# Designing a minibinder against Endonuclease I

The target is bacterial Endonuclease I: MTNIKAFVSEYFDENKNKTDKEAYYKGVNKNNASELSALLASTHKTKLTYKPSLYVYPVVDKQPSNKITSVYSGIEYTLEELLQMDADVDMQRQKEIDKFISENPQRLIGDEELAFIEANLPYNCEHVVPQSWFNKEEPMRGDLHHLFACESGCNSYRSNHKYFDFKDYKEIIRDKCGKLEKQLFEPEKNRGVVARAVLYYLLRYTGTIKQYSTDDIKMLVNWHKAQKASLYELHRNQKIFELQGNRNPVIDFPEIAEKLTFAV

The starting binder is: MVKIEVKTKDGKELILQIYVIEVKGKKPILLLIIKKDGKAYGVLFRIVKYFVRFLRYIQKSLDEESAKELEEVIKKFEKL

In silico complex, binder last:
């Protein structure tokens, strides 16, 4: 019997990441926001649709423990807990696909057949850059670099409010999600994680949102510096590269965040 | 992750990406992603038999070289 471990994807392949990273940025000035923006756009070869149950939960957002952590509260879930409601839908979908191919053996794979097999799952996750800021347009809506697991309570609590650095944050009693005041939100956990996601967004989609000022970007760079990218974020970057073709440069080269001029 | 680049008989290029996802105390989940023309179509399989049958269905559309390459991948999963 073949050992299933031989087929399980490595959580993070350090040697492959090093090789891929070197090739990806070859000939690009990493201190130049325009060159990075062009690289991120041109290498975004696969525009994924918004399907957290396919891409976020089972692949991109998995922790080294094989659990999933809600981005703001830090509450942990097993993949099994998150996918339990999907199990019956997935099983029914598999049977429908199998019935389709059994009844249509002459049909070759094309656009209609691919659309038929596409999973349509109801789960949501957190858009670190809120959907309303870019009118739910693609490819921003499905871009994995700013999609994170988040329980519905914290997703609703943050809503579409701008990230902010409250001076009194440590001195107050806070919600499990963080602090919300006057349409400004500071996360309880993972400021560096969400900061790197916003900084990616500003590079990839320059000029598409207006909500962050120069001072706000300085704050995000400070959050980035204060919480270094973990193995989890290296994993995210590697898997998102596999899935959609582009990388987050401030994860690959943390030091460039201070050197870059992020356009708003 | 298993990734293969294949061509259909009519010359269209597909990329098949397969993720084997561990679930504690249960059989793994198989995520198949088919990329075509910059779009992706994904499906989760919980039963290896259905996954293999779907790969063989795709195989019917492939040119001879690509079908042989996919056959080697299918054989690995048939052993699970």
């Amino acid at each position: 019997m073949t050992n299933i471990k031989a087929f399980v994807s490595e959580y993070f392949d350090e040697n492959k990441n090093k090789t891929d990273k070197e090739a990806y940025y070859k000939g690009v000035n990493k201190n130049n926001a325009s060159e990075l923006s062009a690289l991120l756009a041109s290498t975004h070869k696969t525009k994924l649709t918004y399907k957290p149950s396919l891409y976020v939960y089972p692949v991109v957002d998995k922790q080294p423990s094989n659990k999933i952590t809600s981005v703001y509260s830090g509450i942990e879930y097993t993949l099994e807990e998150l996918l339990q409601m999907d199990a019956d839908v997935d099983m029914q979908r598999q049977k429908e696909i199998d019935k389709f191919i059994s009844e249509n053996p002459q049909r070759l794979i094309g656009d209609e057949e691919l659309a038929f097999i596409e999973a349509n799952l109801p789960y949501n996750c957190e858009h670190v850059v809120p959907q309303s800021w870019f009118n739910k347009e693609e490819p921003m809506r499905g871009d994995l670099h700013h999609l994170f697991a988040c329980e519905s309570g914290c997703n609703s609590y943050r809503s579409n409010h701008k990230y902010f650095d409250f001076k009194d944050y440590k001195e107050i009693i806070r919600d499990k999600c963080g602090k919300l005041e006057k349409q400004l939100f500071e996360p309880e956990k993972n400021r560096g994680v969400v900061a790197r996601a916003v900084l990616y967004y500003l590079l990839r989609y320059t000029g598409t949102i207006k909500q962050y000022s120069t001072d706000d970007i300085k704050m995000l760079v400070n959050w980035h510096k204060a919480q270094k990218a973990s193995l989890y974020e290296l994993h995210r970057n590697q898997k998102i590269f596999e899935l959609q073709g582009n990388r987050n440069p401030v994860i690959d080269f943390p030091e460039i965040a201070e050197k870059l001029t992020f356009a708003v | 992750m298993v990734k293969i680049e294949v061509k259909t008989k009519d010359g269209k290029e597909l990329i098949l990406q397969i993720y084997v996802i561990e679930v504690k105390g249960k059989k793994p989940i198989l995520l198949l992603i088919i990329k075509k023309d910059g779009k992706a179509y994904g499906v989760l399989f919980r039963i290896v038999k259905y996954f293999v049958r779907f790969l063989r269905y795709i195989q019917k559309s492939l040119d001879e070289e690509s079908a042989k390459e996919l056959e080697e991948v299918i054989k690995k999963f048939e052993k699970l």

Every structure and binding effect here is computed by a predictive model, not measured.

## Round 1: I34V and I47M

The binder's Ile34 rests on target Leu114, while Ile47 touches target Met91 and hydrogen-bonds through its backbone to Gln94. Would I34V and I47M disrupt binding?

No, predicted binding looks undisturbed, and the starting design remains the baseline. Both new residues keep the same partners, suggesting that these contacts tolerate modest changes in hydrophobic shape.

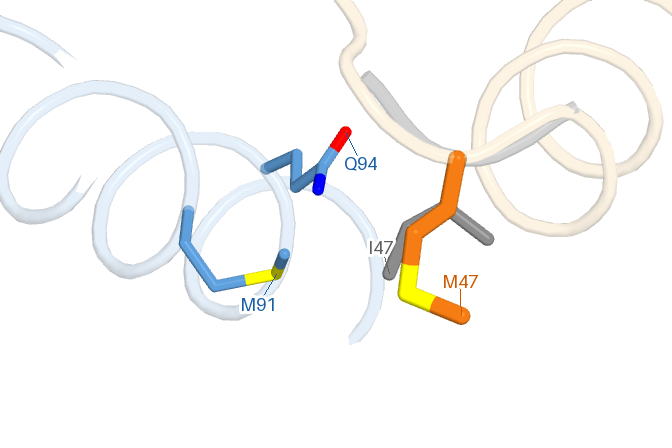
I47M beside target Met91 and Gln94, with the old side chain gray, the new one orange and target residues blue. Throughout, dashed lines are the polar contacts of just the one model drawn; some don't hold up in repeat predictions, and the text doesn't count them.

## Round 2: G42S and K76L

The binder's Gly42 grazes target Leu54, Tyr55, Ile117 and Glu118, and Lys76 lies against target Phe7. How does the G42S/K76L variant stack up against the baseline?

Its predicted binding falls behind, so the baseline stays. Ser42 meets Leu54 and hydrogen-bonds to Tyr55, while Leu76 spreads over the target's N-terminus. However, binder Glu22 and Pro28 lose contacts, so the additions may come at the cost of fit elsewhere.

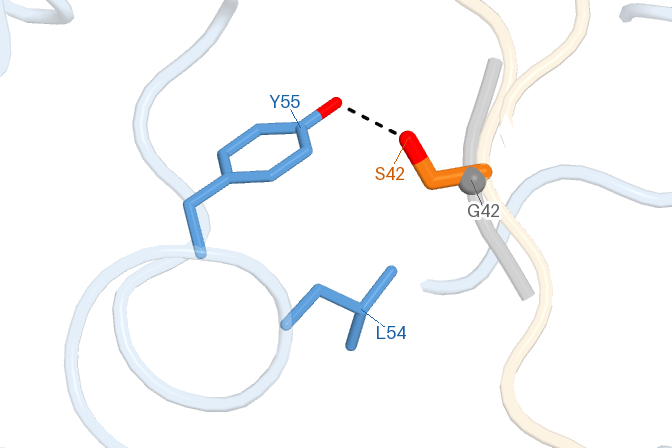
G42S with target Leu54 and Tyr55.

## Round 3: Y41H, Y50W and F77V

Binder Tyr41 covers target Leu114, Ala115 and Glu118, Tyr50 meets Gln94, Lys95 and Asp98, and Phe77 touches Phe7. Is the Y41H/Y50W/F77V variant predicted to bind more strongly?

No, it appears to bind far more weakly and is dropped. His41 retains only Leu114, Trp50 trades Asp98 for Met91, and Val77 still reaches Phe7. Reduced aromatic surface at 41 or 77 could be responsible.

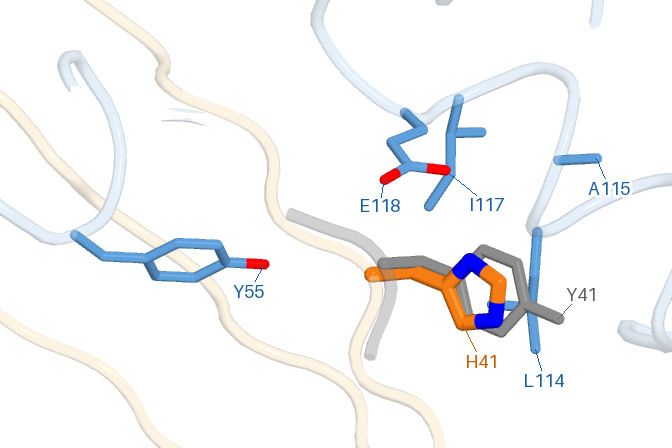
Y41H with target Leu114, Ala115 and Glu118.

## Round 4: E22G, I47V and K76R

Binder Glu22 touches target Val8 and hydrogen-bonds through its backbone to Asn66. Ile47 contacts Met91 and Gln94, and Lys76 contacts Phe7. Do E22G, I47V and K76R tighten or loosen binding?

They are predicted to loosen it, and none is kept. Val47 preserves its contacts, but Gly22 and Arg76 only brush their partners. Thinner packing around target Phe7 and Val8 is a plausible cause.

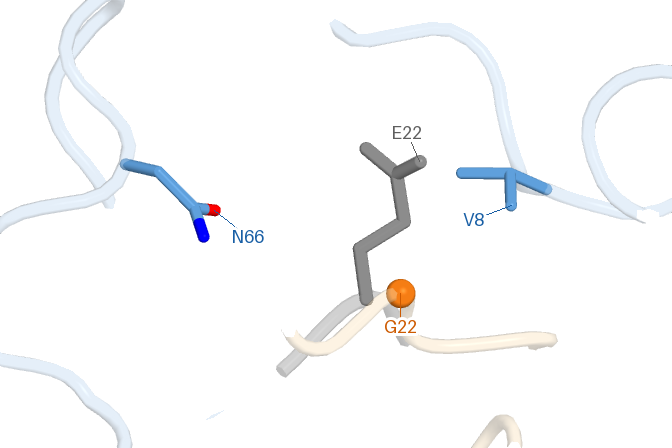
E22G with target Val8 and Asn66.

## Round 5: I21F, K26Y and F77M

Binder Ile21 sits on target Pro58, Lys26 forms a salt bridge with Glu80, and Phe77 touches Phe7. How do I21F, K26Y and F77M change affinity?

Predicted affinity drops sharply, leaving the baseline in place. Phe21 adds target Val59 and Leu79, and Met77 keeps Phe7, but uncharged Tyr26 loses the salt bridge. That loss may matter, as may the aromatic ring at 77, also removed in round 3.

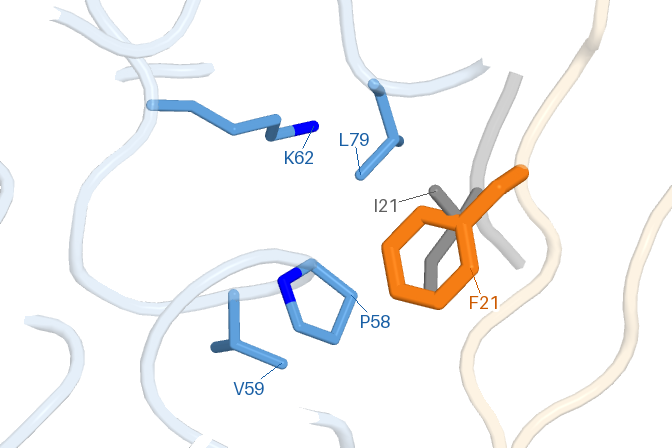
I21F with target Pro58, Val59 and Leu79.

## Round 6: V20T, I29Y and S61W

Binder Val20 nestles against target Ile4, Phe7 and Val8. Ile29 skims Leu83, and Ser61 touches Leu108 and hydrogen-bonds to the Ile109 backbone. Would V20T, I29Y and S61W disrupt binding?

No, modelled binding is about the same, and the baseline stands. Thr20 gives up Ile4 but hydrogen-bonds to the Phe7 backbone. Tyr29 hydrogen-bonds to Glu80, while Trp61 loses its hydrogen bond and lies along target residues 106 to 108. Gains and losses may cancel.

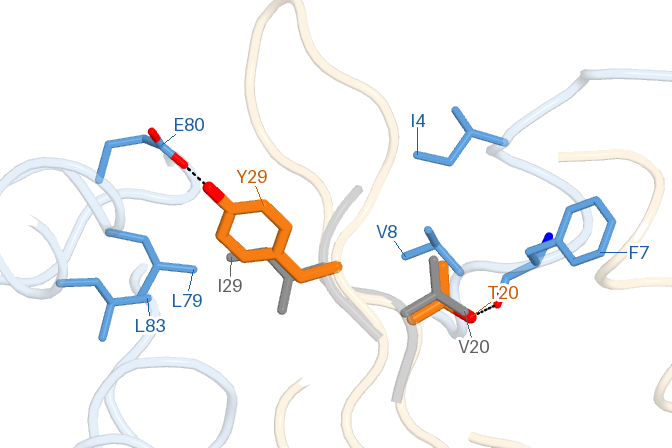
V20T and I29Y with target Ile4, Phe7, Val8, Glu80 and Leu83.

## Round 7: L31I and V43L

On neighbouring binder strands, Leu31 contacts target Leu54, and Val43 barely reaches Leu54, Ile97 and Ile117. Where does the L31I/V43L variant stand against the baseline?

It trails in predicted binding and is set aside. Ile31 adds Pro58 and Leu43 settles on Ile117, while binder Lys36 and Tyr41 lose packing on target Leu114 and Ala115, respectively. These contacts offer no clear explanation.

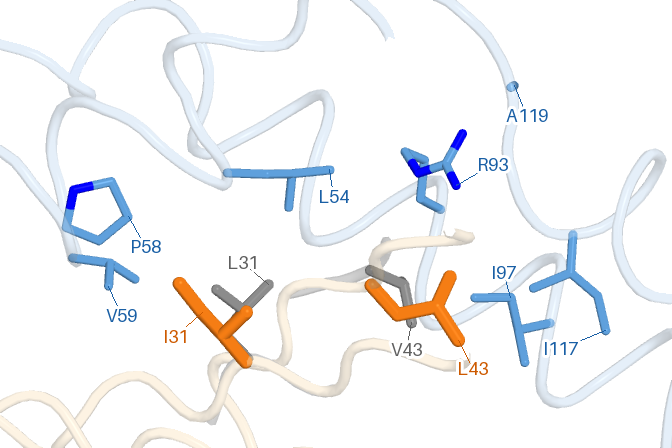
V43L and L31I with target Leu54, Pro58, Ile97 and Ile117.

## Round 8: A40S and F45M

Binder Ala40 lightly touches target Thr46, Leu48 and Tyr55, and Phe45 leans on Gln94. Is the A40S/F45M variant predicted to bind more strongly?

No, it appears much weaker, and neither substitution is kept. Ser40 hydrogen-bonds to Tyr55 and Met45 retains Gln94, but binder Tyr19 and Glu22 lose hydrogen bonds to target Glu242 and Asn66. Such distant losses suggest that the binder sits differently.

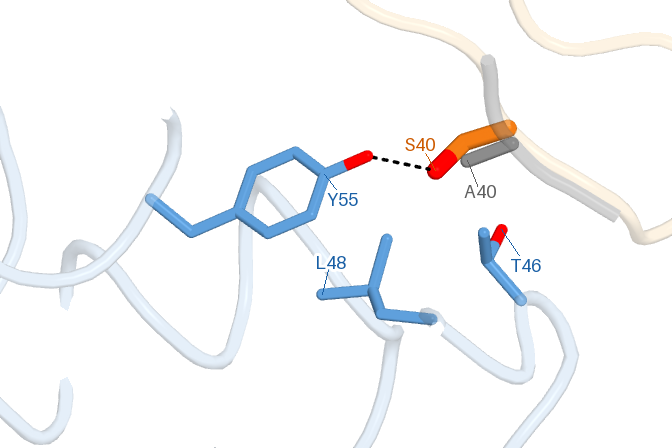
A40S with target Thr46, Leu48 and Tyr55.

## Round 9: V20I and P28A

Binder Val20 contacts target Ile4, Phe7 and Val8, and Pro28, in a loop, also touches Ile4. Do V20I and P28A make binding tighter or looser?

Looser, according to the prediction, so the baseline holds. Ile20 keeps the same partners, but Ala28 has no lasting contact, and binder Glu22 and Lys26 lose packing. Removing the rigid proline may unsettle the loop.

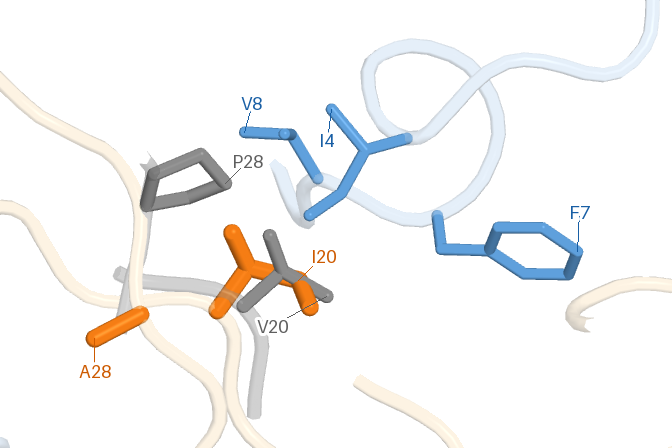
V20I and P28A with target Ile4, Phe7 and Val8.

## Round 10: V20Y, G42M and R46N

Binder Val20 occupies the target's Ile4/Phe7/Val8 patch, and Gly42 lies near Leu54 and Tyr55. Arg46 touches Ala87, Met91 and Gln94 and forms a salt bridge with Asp90. How do V20Y, G42M and R46N change affinity?

Predicted affinity falls steeply, and the variant is discarded. The model cannot place this binder reliably, so its contacts are unknown. Crowding at 20 or 42, or the missing charge at 46, could contribute.

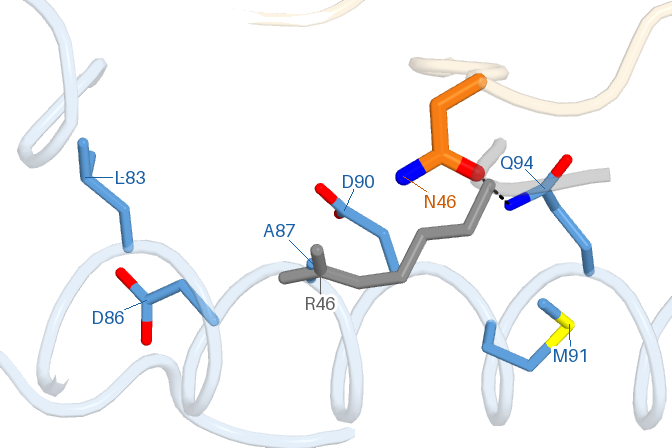
R46N with target Ala87, Asp90, Met91 and Gln94.

## Round 11: I21V, K24D and V43Q

Binder Ile21 touches target Pro58, Lys24 has no consistent partner, and Val43 grazes Leu54, Ile97 and Ile117. Would I21V, K24D and V43Q disrupt binding?

No, they enhance predicted binding and together form the new baseline. Val21 keeps Pro58, and Asp24 hydrogen-bonds to Asn66. Gln43 reaches Ile97 and Ala119 and hydrogen-bonds to the Ile117 backbone, which the leucine side chain in round 7 cannot do. Either new polar contact may help.

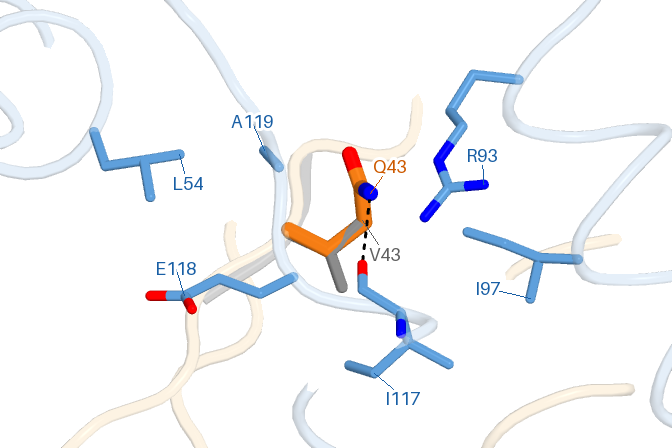
V43Q with target Ile97, Ile117 and Ala119.

## Round 12: S61M and K79S

Binder Ser61 touches target Leu108 and Ile109, hydrogen-bonding to the latter's backbone. The backbone of binder Lys79 hydrogen-bonds to target Thr2. How does the S61M/K79S variant stack up against the baseline?

It comes out ahead in predicted binding and becomes the baseline. Met61 lies across Arg107, Leu108 and Ile109, while Ser79 makes no persistent contact. Flexible methionine may fit this stretch better than the bulky tryptophan of round 6, though neither is tested alone.

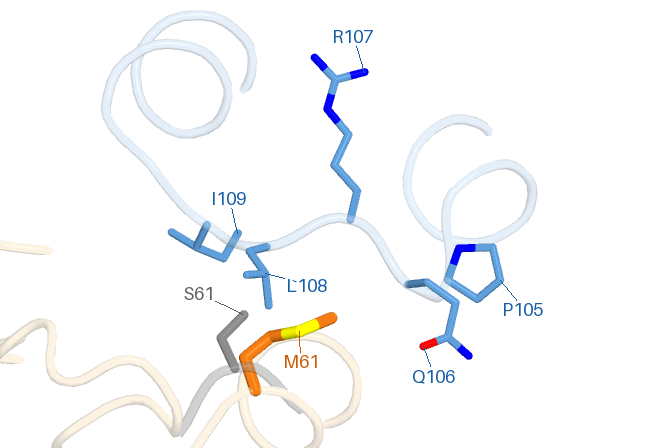
S61M with target Arg107, Leu108 and Ile109.

## Round 13: D24F and L80E

Binder Asp24 hydrogen-bonds to target Asn66, and the terminal Leu80 rests on Asn3 and Ile4. Is the D24F/L80E variant predicted to bind more strongly?

Yes, it appears stronger, and both substitutions join the baseline. Phe24 lies against Asn66 and Lys67, binder Val23 gains target Leu79, and Glu80 only skims the target's N-terminus. The ring's broad surface may outweigh the lost hydrogen bond, so position 24 seemingly need not be polar.

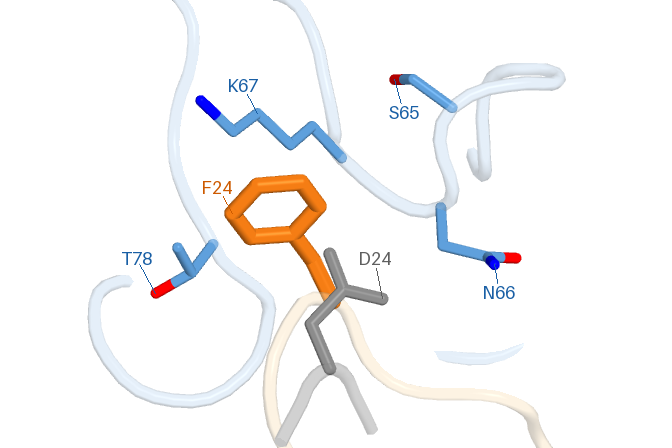
D24F with target Asn66 and Lys67.

## Round 14: I29K and K35A

Binder Ile29 brushes target Leu79. Lys35 lies against Thr46 and Leu243 and hydrogen-bonds to the backbones of Glu242 and Leu243. Do I29K and K35A tighten or loosen binding?

They loosen predicted binding greatly, and the baseline stays. Lys29 gains packing on Leu79 and a salt bridge with target Glu80, but Ala35 barely reaches Thr46. Losing the lysine's reach and its amine's hydrogen bonds is the likeliest cause.

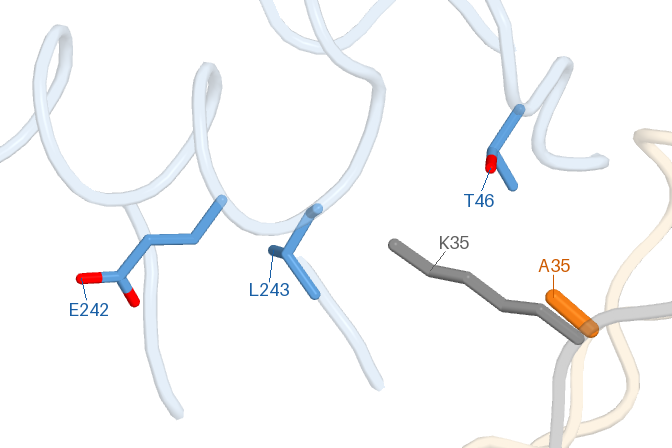
K35A with target Thr46, Glu242 and Leu243.

## What this target wants

The best design comes from round 13 and carries I21V, K24F, V43Q, S61M, K79S and L80E. It is predicted to bind far better than the starting binder, with a confidently modelled interface.

Its sequence is: MVKIEVKTKDGKELILQIYVVEVFGKKPILLLIIKKDGKAYGQLFRIVKYFVRFLRYIQKMLDEESAKELEEVIKKFESE

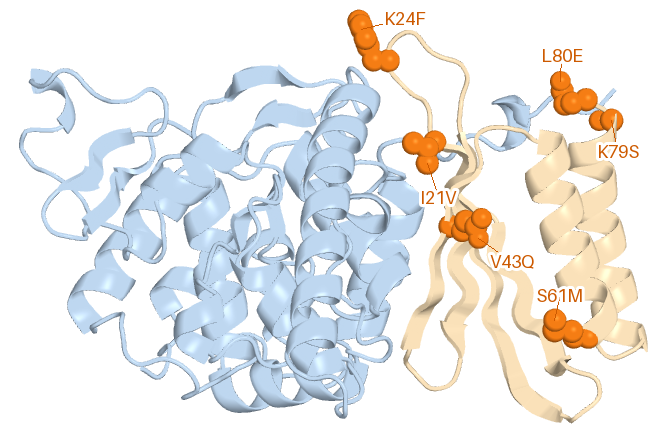
The final complex, with the target pale blue, the binder pale orange and side chains that differ from the start as orange spheres.

The predictions favor hydrophobic cover for the target's Ile4, Phe7 and Val8, supplied by binder Val20, Leu30 and aromatic Phe77. Binder Val21, Leu31, Ile33 and Leu44 provide aliphatic packing around target Leu54, Tyr55 and Pro58, while Phe24 lays a ring against Asn66 and Lys67.

Polar anchors complete the interface. Binder Gln17, Tyr19 and Lys35 hydrogen-bond around target Glu242 and Leu243, and positively charged Arg46 now pairs with target Glu80. Binder Gln43 and Met61 arrive in improving rounds but are absent from the final model's main contacts, so their roles are less certain.

Because substitutions come in groups, blame for any one is tentative. Still, the predictions argue against shortening binder Lys35, replacing Phe77 or Lys76, enlarging Val20 or Gly42, and stripping the loop of Glu22, Lys26 or Pro28. They favor adding contacts while these anchors stay in place.